Design review of a nanobody against a MORN repeat protein

The starting design was a 123-residue nanobody whose three CDR loops sat against the strands and adjoining loops of its target, a MORN repeat variant from Hypericibacter. Every structure and every effect on binding described here was computed rather than measured.

Target sequence: MCQESKTEIRRRTDEAGGFVEETEMVDGQPHGTRRIWSKTGIQIGMAEFSRGKLHGRCLVWFDDGRLYIESSYFEGRLDGEYRSFWPNGKPREAGRYKDGARIGTYQWFDETGKLITEDSDGSPGSGPRVS

Starting design: QVQLVESGGGLVQAGGSLRLSCAASGSSVGFHTAGWYRQAPGKERELVAAITLTGSTDYADSVKGRFTISRDNAKNTVYLQMNSLKPEDTAVYYCNFEGILFPSSTFTRTSYWGKGTPVTVSS

Here is the predicted structure of the unmutated complex.
């Protein structure tokens, strides 16, 4: 006999009582979608979870709803395409991850669309970095 | 981990100017809000100025027209230009970055605070 799954939405607030995020939960673990809001009530993030781990797409928006970062995770680690955009909508960075590490070509662009850095050994360029 | 490095504080005479800066290092970050708070002895920490990724700003009434917040997103740095300083502006100034850290193993809104930089305005 299959055990009944418990589904619910978990909500989190910050110290000031402002709403931060809501997460779909199955059997006490994140499973489904997490949505994240800014202090001003604008949705700034969405992430997909499977059995407690980031799994699927993770998206971040600017405060005005335009796409900022698009990424993919497999079992808690970056895996797949990684792209970010300037506020004007032009590409800022583009590359791929496998098992949490950059692979292949990784590119950084300025706000006019000009390629400014290209790496092919997995080392980050001059843009934002992950510690 | 994310580390915040504040600079630009010090002693200045009333009417003078200071420029504070705070850089986030050790991480590539997508902070949605950056800002400055201050705390004078015996008082609660209060917001001074905040700025979003798209450049929207918010200022405490006591500093409007005198302080200007700005940010350089490429450098993950926030600045506070403080003009027409008054003795009442004497405090420890703290920078704050808040947003979704990238890449993230948790994918949640996180807040980071600097250690503080003292500002003393003498009459």
């Amino acid at each position: 006999m299959c055990q009944e799954s418990k589904t619910e939405i978990r909500r989190r607030t910050d110290e000031a009582g402002g709403f931060v995020e809501e997460t779909e939960m199955v059997d006490g673990q994140p499973h489904g979608t997490r949505r994240i809001w800014s202090k001003t009530g604008i949705q700034i993030g969405m992430a997909e979870f499977s059995r407690g781990k980031l799994h699927g797409r993770c998206l971040v928006w600017f405060d005005d709803g335009r796409l900022y970062i698009e990424s993919s995770y497999f079992e808690g680690r970056l895996d797949g395409e990684y792209r970010s955009f300037w506020p004007n909508g032009k590409p800022r960075e583009a590359g791929r991850y496998k098992d949490g590490a950059r692979i292949g070509t990784y590119q950084w662009f300025d706000e006019t669309g000009k390629l400014i850095t290209e790496d092919s050994d997995g080392s980050p360029g001059s843009g934002p970095r992950v510690s | 981990q994310v580390q915040l490095v504040e600079s630009g504080g010090g002693l200045v005479q009333a009417g003078g100017s200071l420029r504070l800066s705070c850089a986030a290092s050790g991480s590539s970050v997508g902070f949605h809000t950056a800002g400055w708070y201050r705390q004078a002895p015996g008082k609660e920490r209060e917001l001074v100025a905040a700025i979003t990724l798209t450049g929207s700003t918010d200022y405490a009434d006591s500093v409007k027209g005198r302080f200007t917040i700005s940010r350089d997103n490429a450098k993950n740095t926030v600045y506070l230009q403080m003009n027409s300083l008054k003795p009442e502006d004497t405090a420890v100034y703290y920078c704050n970055f808040e947003g979704i850290l990238f890449p993230s193993s948790t994918f949640t809104r996180t807040s980071y605070w600097g250690k503080g930089t003292p500002v003393t305005v003498s009459s």

Numbering runs sequentially along each chain, with no antibody scheme. In the binder's CDR3, Ile100, Phe102 and Phe107 lay on a largely hydrophobic surface around target Val60, while Thr108 and Arg109 reached a charged area formed by target Arg12, Asp14 and Glu21. His32 of CDR1 rested on target Ile44, and CDR2 met target Phe62, Asp63 and Tyr68. Each design below was made from the template, meaning the best design up to that point.

My guess from the prediction was that F102S greatly weakened binding. Binder Phe102 had rested on target Val60 and Ile69, and with serine the nanobody could not be placed reliably. A small polar side chain probably could not cover that nonpolar patch. The starting design remained the template.

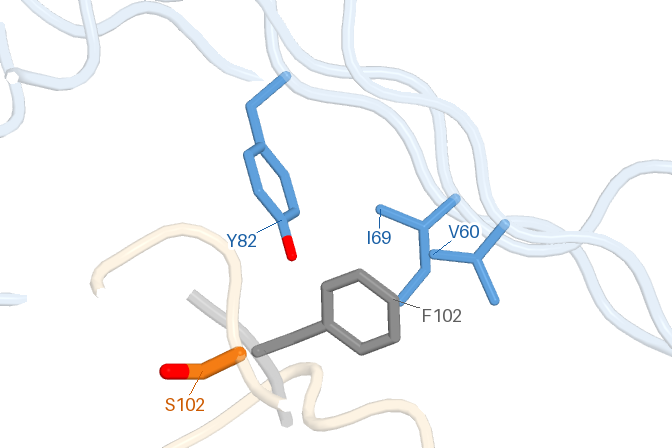
F102S beside target Val60, Ile69 and Tyr82, with the old side chain in gray, the new one in orange and target residues in blue. Dashes in these pictures mark polar contacts in a single prediction; the text counts only contacts that most of the models share.

In silico, G26D with T108H sharply lowered affinity for the target. Binder Gly26 in CDR1 had made no lasting contact, whereas Thr108 had hydrogen-bonded to target Arg12 and Glu21. The mutant gave no dependable complex and was dropped. Histidine may have been too bulky for the threonine's place, but the added aspartate could not be cleared of blame.

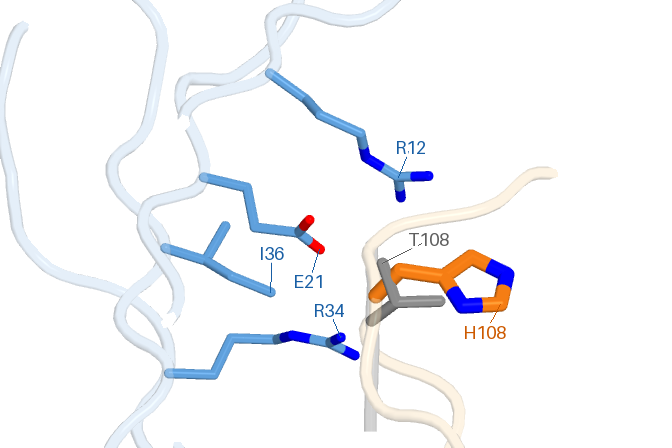
T108H with target Arg12, Glu21, Arg34 and Ile36.

If the binder took on G30Y and F107D, its engagement was expected to be severely impaired. Binder Gly30 had only grazed target Tyr68, but Phe107 had filled a pocket lined by target Ile36, Gly45, Met46, Ala47, Leu54, Cys58 and Val60. No credible binding mode remained. Burying a carboxylate there seemed the likelier cause, though neither mutation was tested alone. Both were discarded.

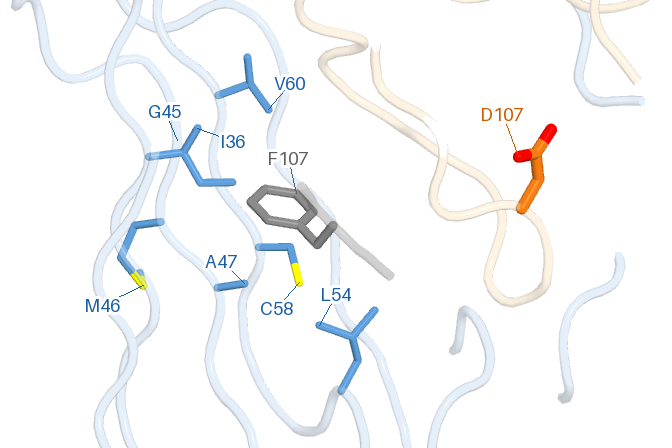
F107D laid onto the template's pose, among target Ile36, Met46, Ala47, Leu54, Cys58 and Val60.

When G30L and T106I went into the binder, predicted affinity fell steeply. Binder Thr106 in CDR3 had bonded to target Arg34 through the backbone, which isoleucine could in principle also do, and Gly30 had hardly met the target. The contacts therefore did not explain why this design had no trustworthy placement. The template stood.

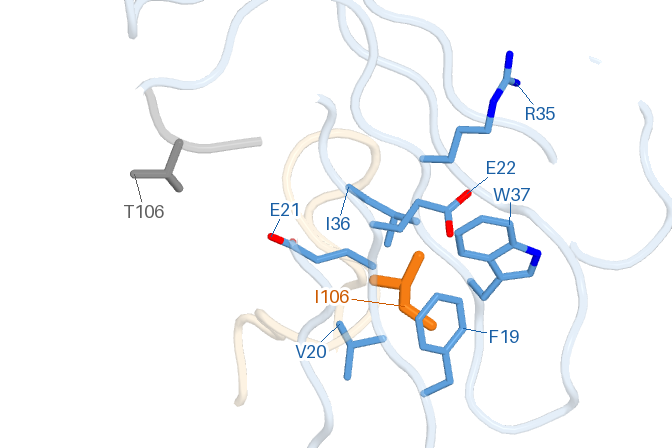
T106I laid onto the template's pose, with target Phe19, Glu21, Arg35, Ile36 and Trp37.

My reading of the prediction was that G26S left binding about unchanged. Neither glycine nor serine at this CDR1 position held a steady contact with the target, so a small substitution apparently mattered little. It was not carried forward.

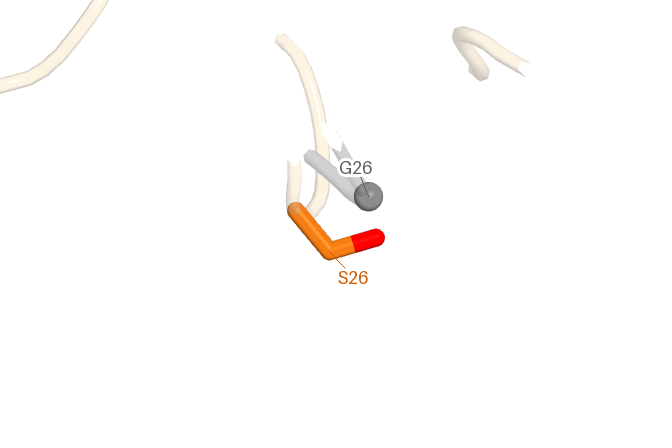
G26S with the old binder laid onto the new pose and no target residue near enough to draw.

In silico, F107Y with R109Y raised affinity for the target. Binder Tyr107 stayed against target Ala47, Leu54, Cys58 and Val60, reached Tyr73 and hydrogen-bonded to Ser71, but gave up Ile36, Gly45, Met46 and the backbone bond to Arg34. Binder Arg109 had formed a salt bridge with target Asp14, touched Val20 and bonded to the backbone of Trp37. Tyr109 instead lay on target Phe19, Ile36 and Ile44, keeping a backbone bond to Arg12 and adding one to Glu21. Binder Glu98 also stopped packing against target Lys39. The new hydrophobic cover plausibly outweighed the lost salt bridge, although this design could not divide the credit. The double mutant became the template.

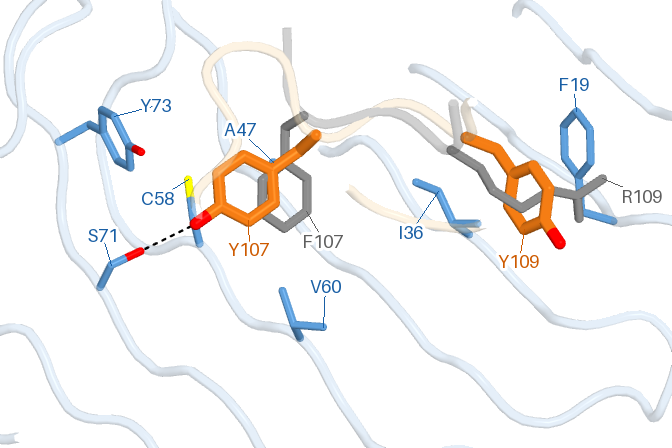
F107Y and R109Y with target Phe19, Ile36, Ala47, Cys58, Val60, Ser71 and Tyr73.

If the binder took on L53I, its engagement was expected to be enhanced. Leu53 in CDR2 had leaned on target Phe62 and Tyr68, and isoleucine kept both while also reaching Pro87. Branching closer to the backbone seemed to fit this cluster of rings better. The mutation joined the template.

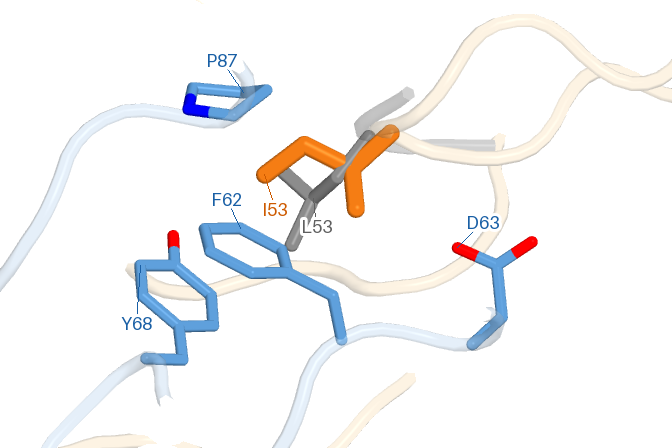
L53I with target Phe62, Asp63, Tyr68 and Pro87.

When T54W and P103W were put into the binder, modelled affinity fell a long way. Binder Thr54 had touched target Phe62 and hydrogen-bonded to Asp63, while Trp54 lay on Phe62 and Pro87 without that bond. In CDR3, Pro103 had met target Tyr82, but Trp103 met Ser126, Gly127 and Pro128 near the target's C-terminus. The nanobody shifted, its Thr52 losing the bond to target Asp63 and its Ile53 leaving Phe62 and Pro87. One or both indoles were probably too large for the original seating, and neither was kept.

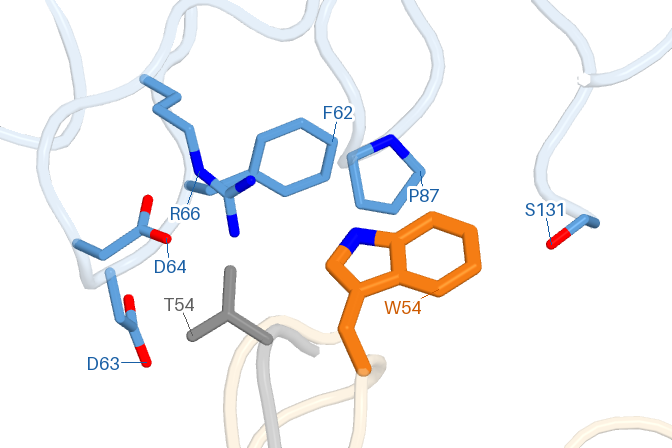
T54W with target Phe62, Asp63, Asp64, Arg66 and Pro87.

My guess from the modelling was that Y109Q greatly weakened binding. The binder's tyrosine ring had covered target Phe19, Ile36 and Ile44, and with glutamine no convincing complex formed. A flexible amide was presumably a poor partner for those nonpolar side chains, so Tyr109 stayed.

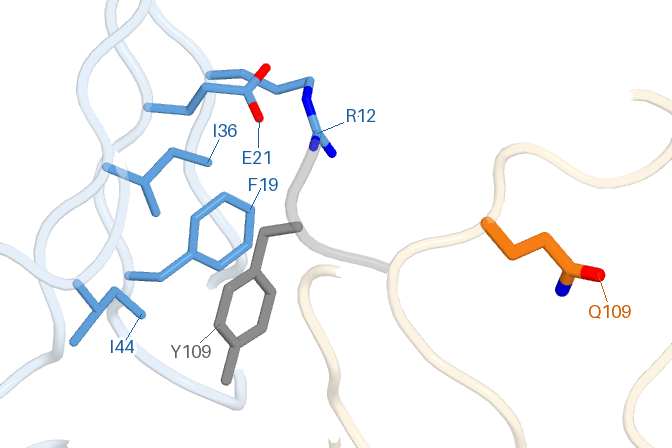
Y109Q laid onto the template's pose, with target Arg12, Phe19, Glu21, Ile36 and Ile44.

In silico, D58K lowered affinity for the target. In the template, Asp58 of CDR2 formed a salt bridge with target Lys39. Lysine found no stable partner, and binder Ile53 lost touch with target Pro87. The reversal probably replaced an attraction with a repulsion, and the aspartate was retained.

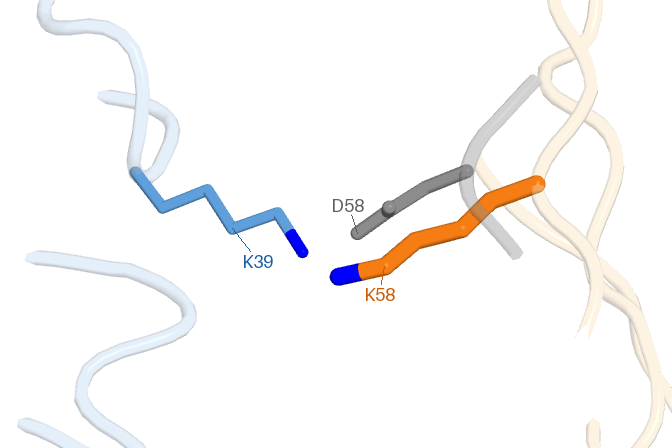
D58K with target Lys39.

If the binder took on Y107F, restoring the starting residue, its engagement was predicted to be enhanced. Binder Tyr107 had by then been hydrogen-bonding to target Ser71 and Tyr73. Phenylalanine gave up those bonds, recovered target Ile36, Gly45, Met46 and the backbone bond to Arg34, and added Leu59. Elsewhere, binder Phe31 and His32 engaged target Tyr68 and binder Phe102 reached target Tyr73, although binder Thr108 lost its bonds to target Arg12 and Glu21. The pocket apparently preferred a ring without a hydroxyl, which suggested that R109Y had driven the earlier joint gain. This design became the template.

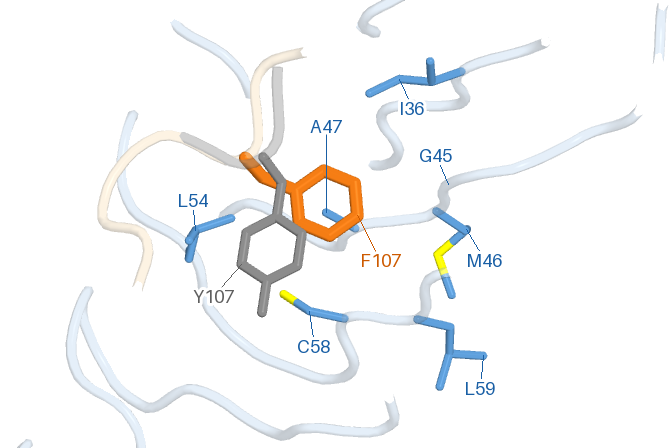
Y107F with target Ile36, Gly45, Met46, Ala47, Leu54, Cys58 and Leu59.

When S104A went into the binder, computed affinity roughly held. Ser104 in CDR3 had bonded to target Tyr73 through the backbone and alanine did the same, so the hydroxyl appeared dispensable. Binder Phe107 lost its contact with target Leu59 at no evident cost. The template kept its serine.

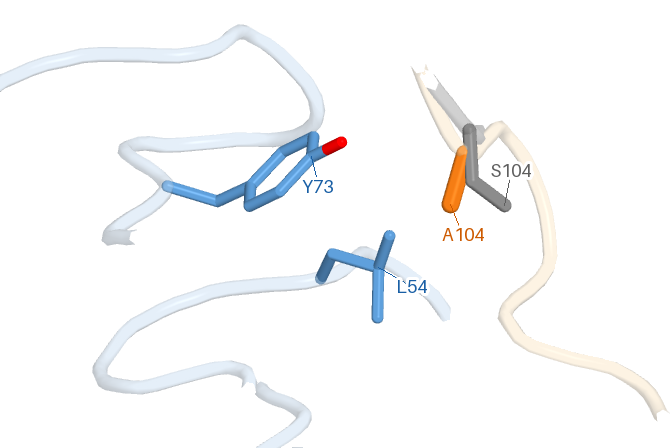
S104A with target Leu54 and Tyr73.

My expectation from the prediction was that F31E weakened binding severely. Phe31 in CDR1 had made a backbone bond to target Tyr68, whereas glutamate made no consistent contact. The nanobody moved, and its Val29, Gly30 and His32 lost contacts with target Ile69, Tyr68 and Ile44 respectively. New contacts, from binder Tyr37 to target Ala16 and Lys39 and from binder Asn96 to that same lysine, did not compensate. The ring may have supported the shape of CDR1, since a backbone bond alone would not explain the result. The mutation was rejected.

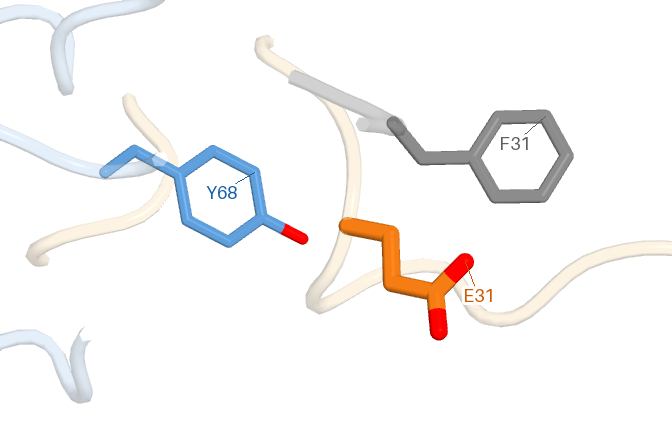
F31E with target Tyr68.

In silico, T52I with I100K drastically lowered affinity for the target. Binder Thr52 had hydrogen-bonded to target Asp63, and binder Ile100 had nestled among target Ile36, Ile44 and Val60. The mutant could not be positioned with any certainty. Removing the hydroxyl, placing a charge on a hydrophobic surface, or both could have been responsible. The template was unchanged.

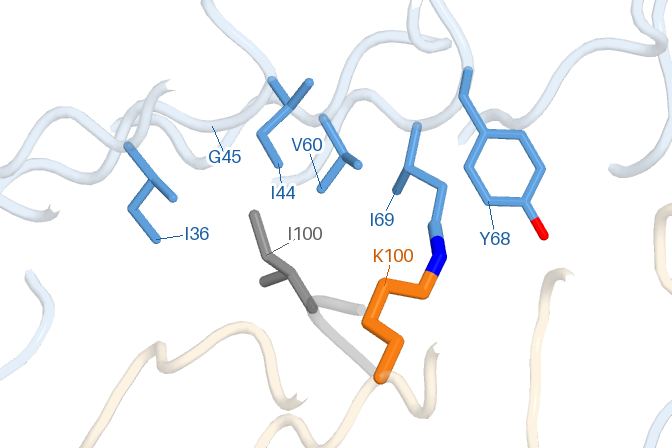
I100K with target Ile36, Ile44, Gly45, Val60, Tyr68 and Ile69.

If the binder took on I100S and Y109Q, its engagement was expected to be badly impaired. Binder Ile100 and Tyr109 had jointly covered target Ile36 and Ile44, and the polar pair yielded no reliable complex. Because Y109Q had already done this alone, the cost of I100S remained unknown. Neither was adopted.

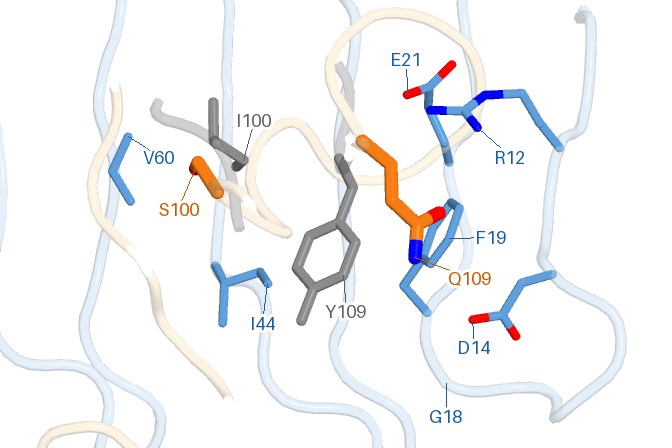
I100S and Y109Q laid onto the template's pose, with target Arg12, Asp14, Phe19, Glu21, Ile44 and Val60.

The best design overall carried L53I and R109Y, with position 107 back at phenylalanine. It was predicted to bind far better than the start, and its interface was modelled with confidence.

Final design: QVQLVESGGGLVQAGGSLRLSCAASGSSVGFHTAGWYRQAPGKERELVAAITITGSTDYADSVKGRFTISRDNAKNTVYLQMNSLKPEDTAVYYCNFEGILFPSSTFTYTSYWGKGTPVTVSS

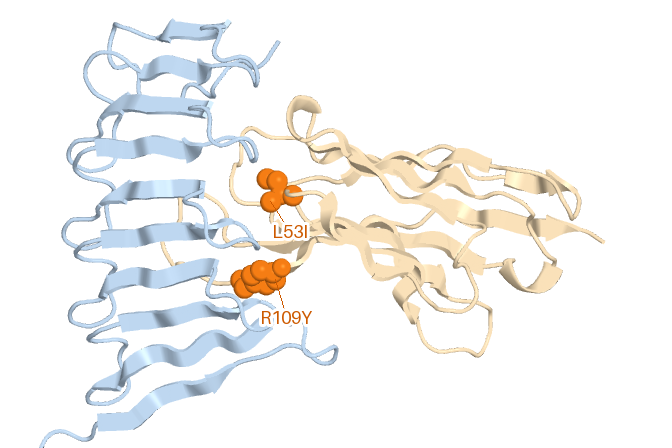
The final complex, with the target in pale blue, the binder in pale orange and the side chains of L53I and R109Y as orange spheres.

The predictions favored a binder that covered the target's strands with hydrophobic CDR3 side chains. That meant phenylalanine rather than tyrosine at 107, phenylalanine at 102, and tyrosine at 109 over target Phe19, Ile36 and Ile44. Binder Ile100 shared that surface, though it was never changed alone. In CDR2 they favored isoleucine at 53, an acid at 58 facing target Lys39 and, less certainly, threonines at 52 and 54 bonding to target Asp63. In CDR1 they favored keeping Phe31, with the loop against target Tyr68, while small substitutions at binder positions 26 and 104 made little difference. They disfavored trading the binder's interface rings for polar or charged non-aromatic side chains, reversing the charge at 58 and, on the evidence of paired mutations only, adding bulk at 30, 54, 103, 106 or 108.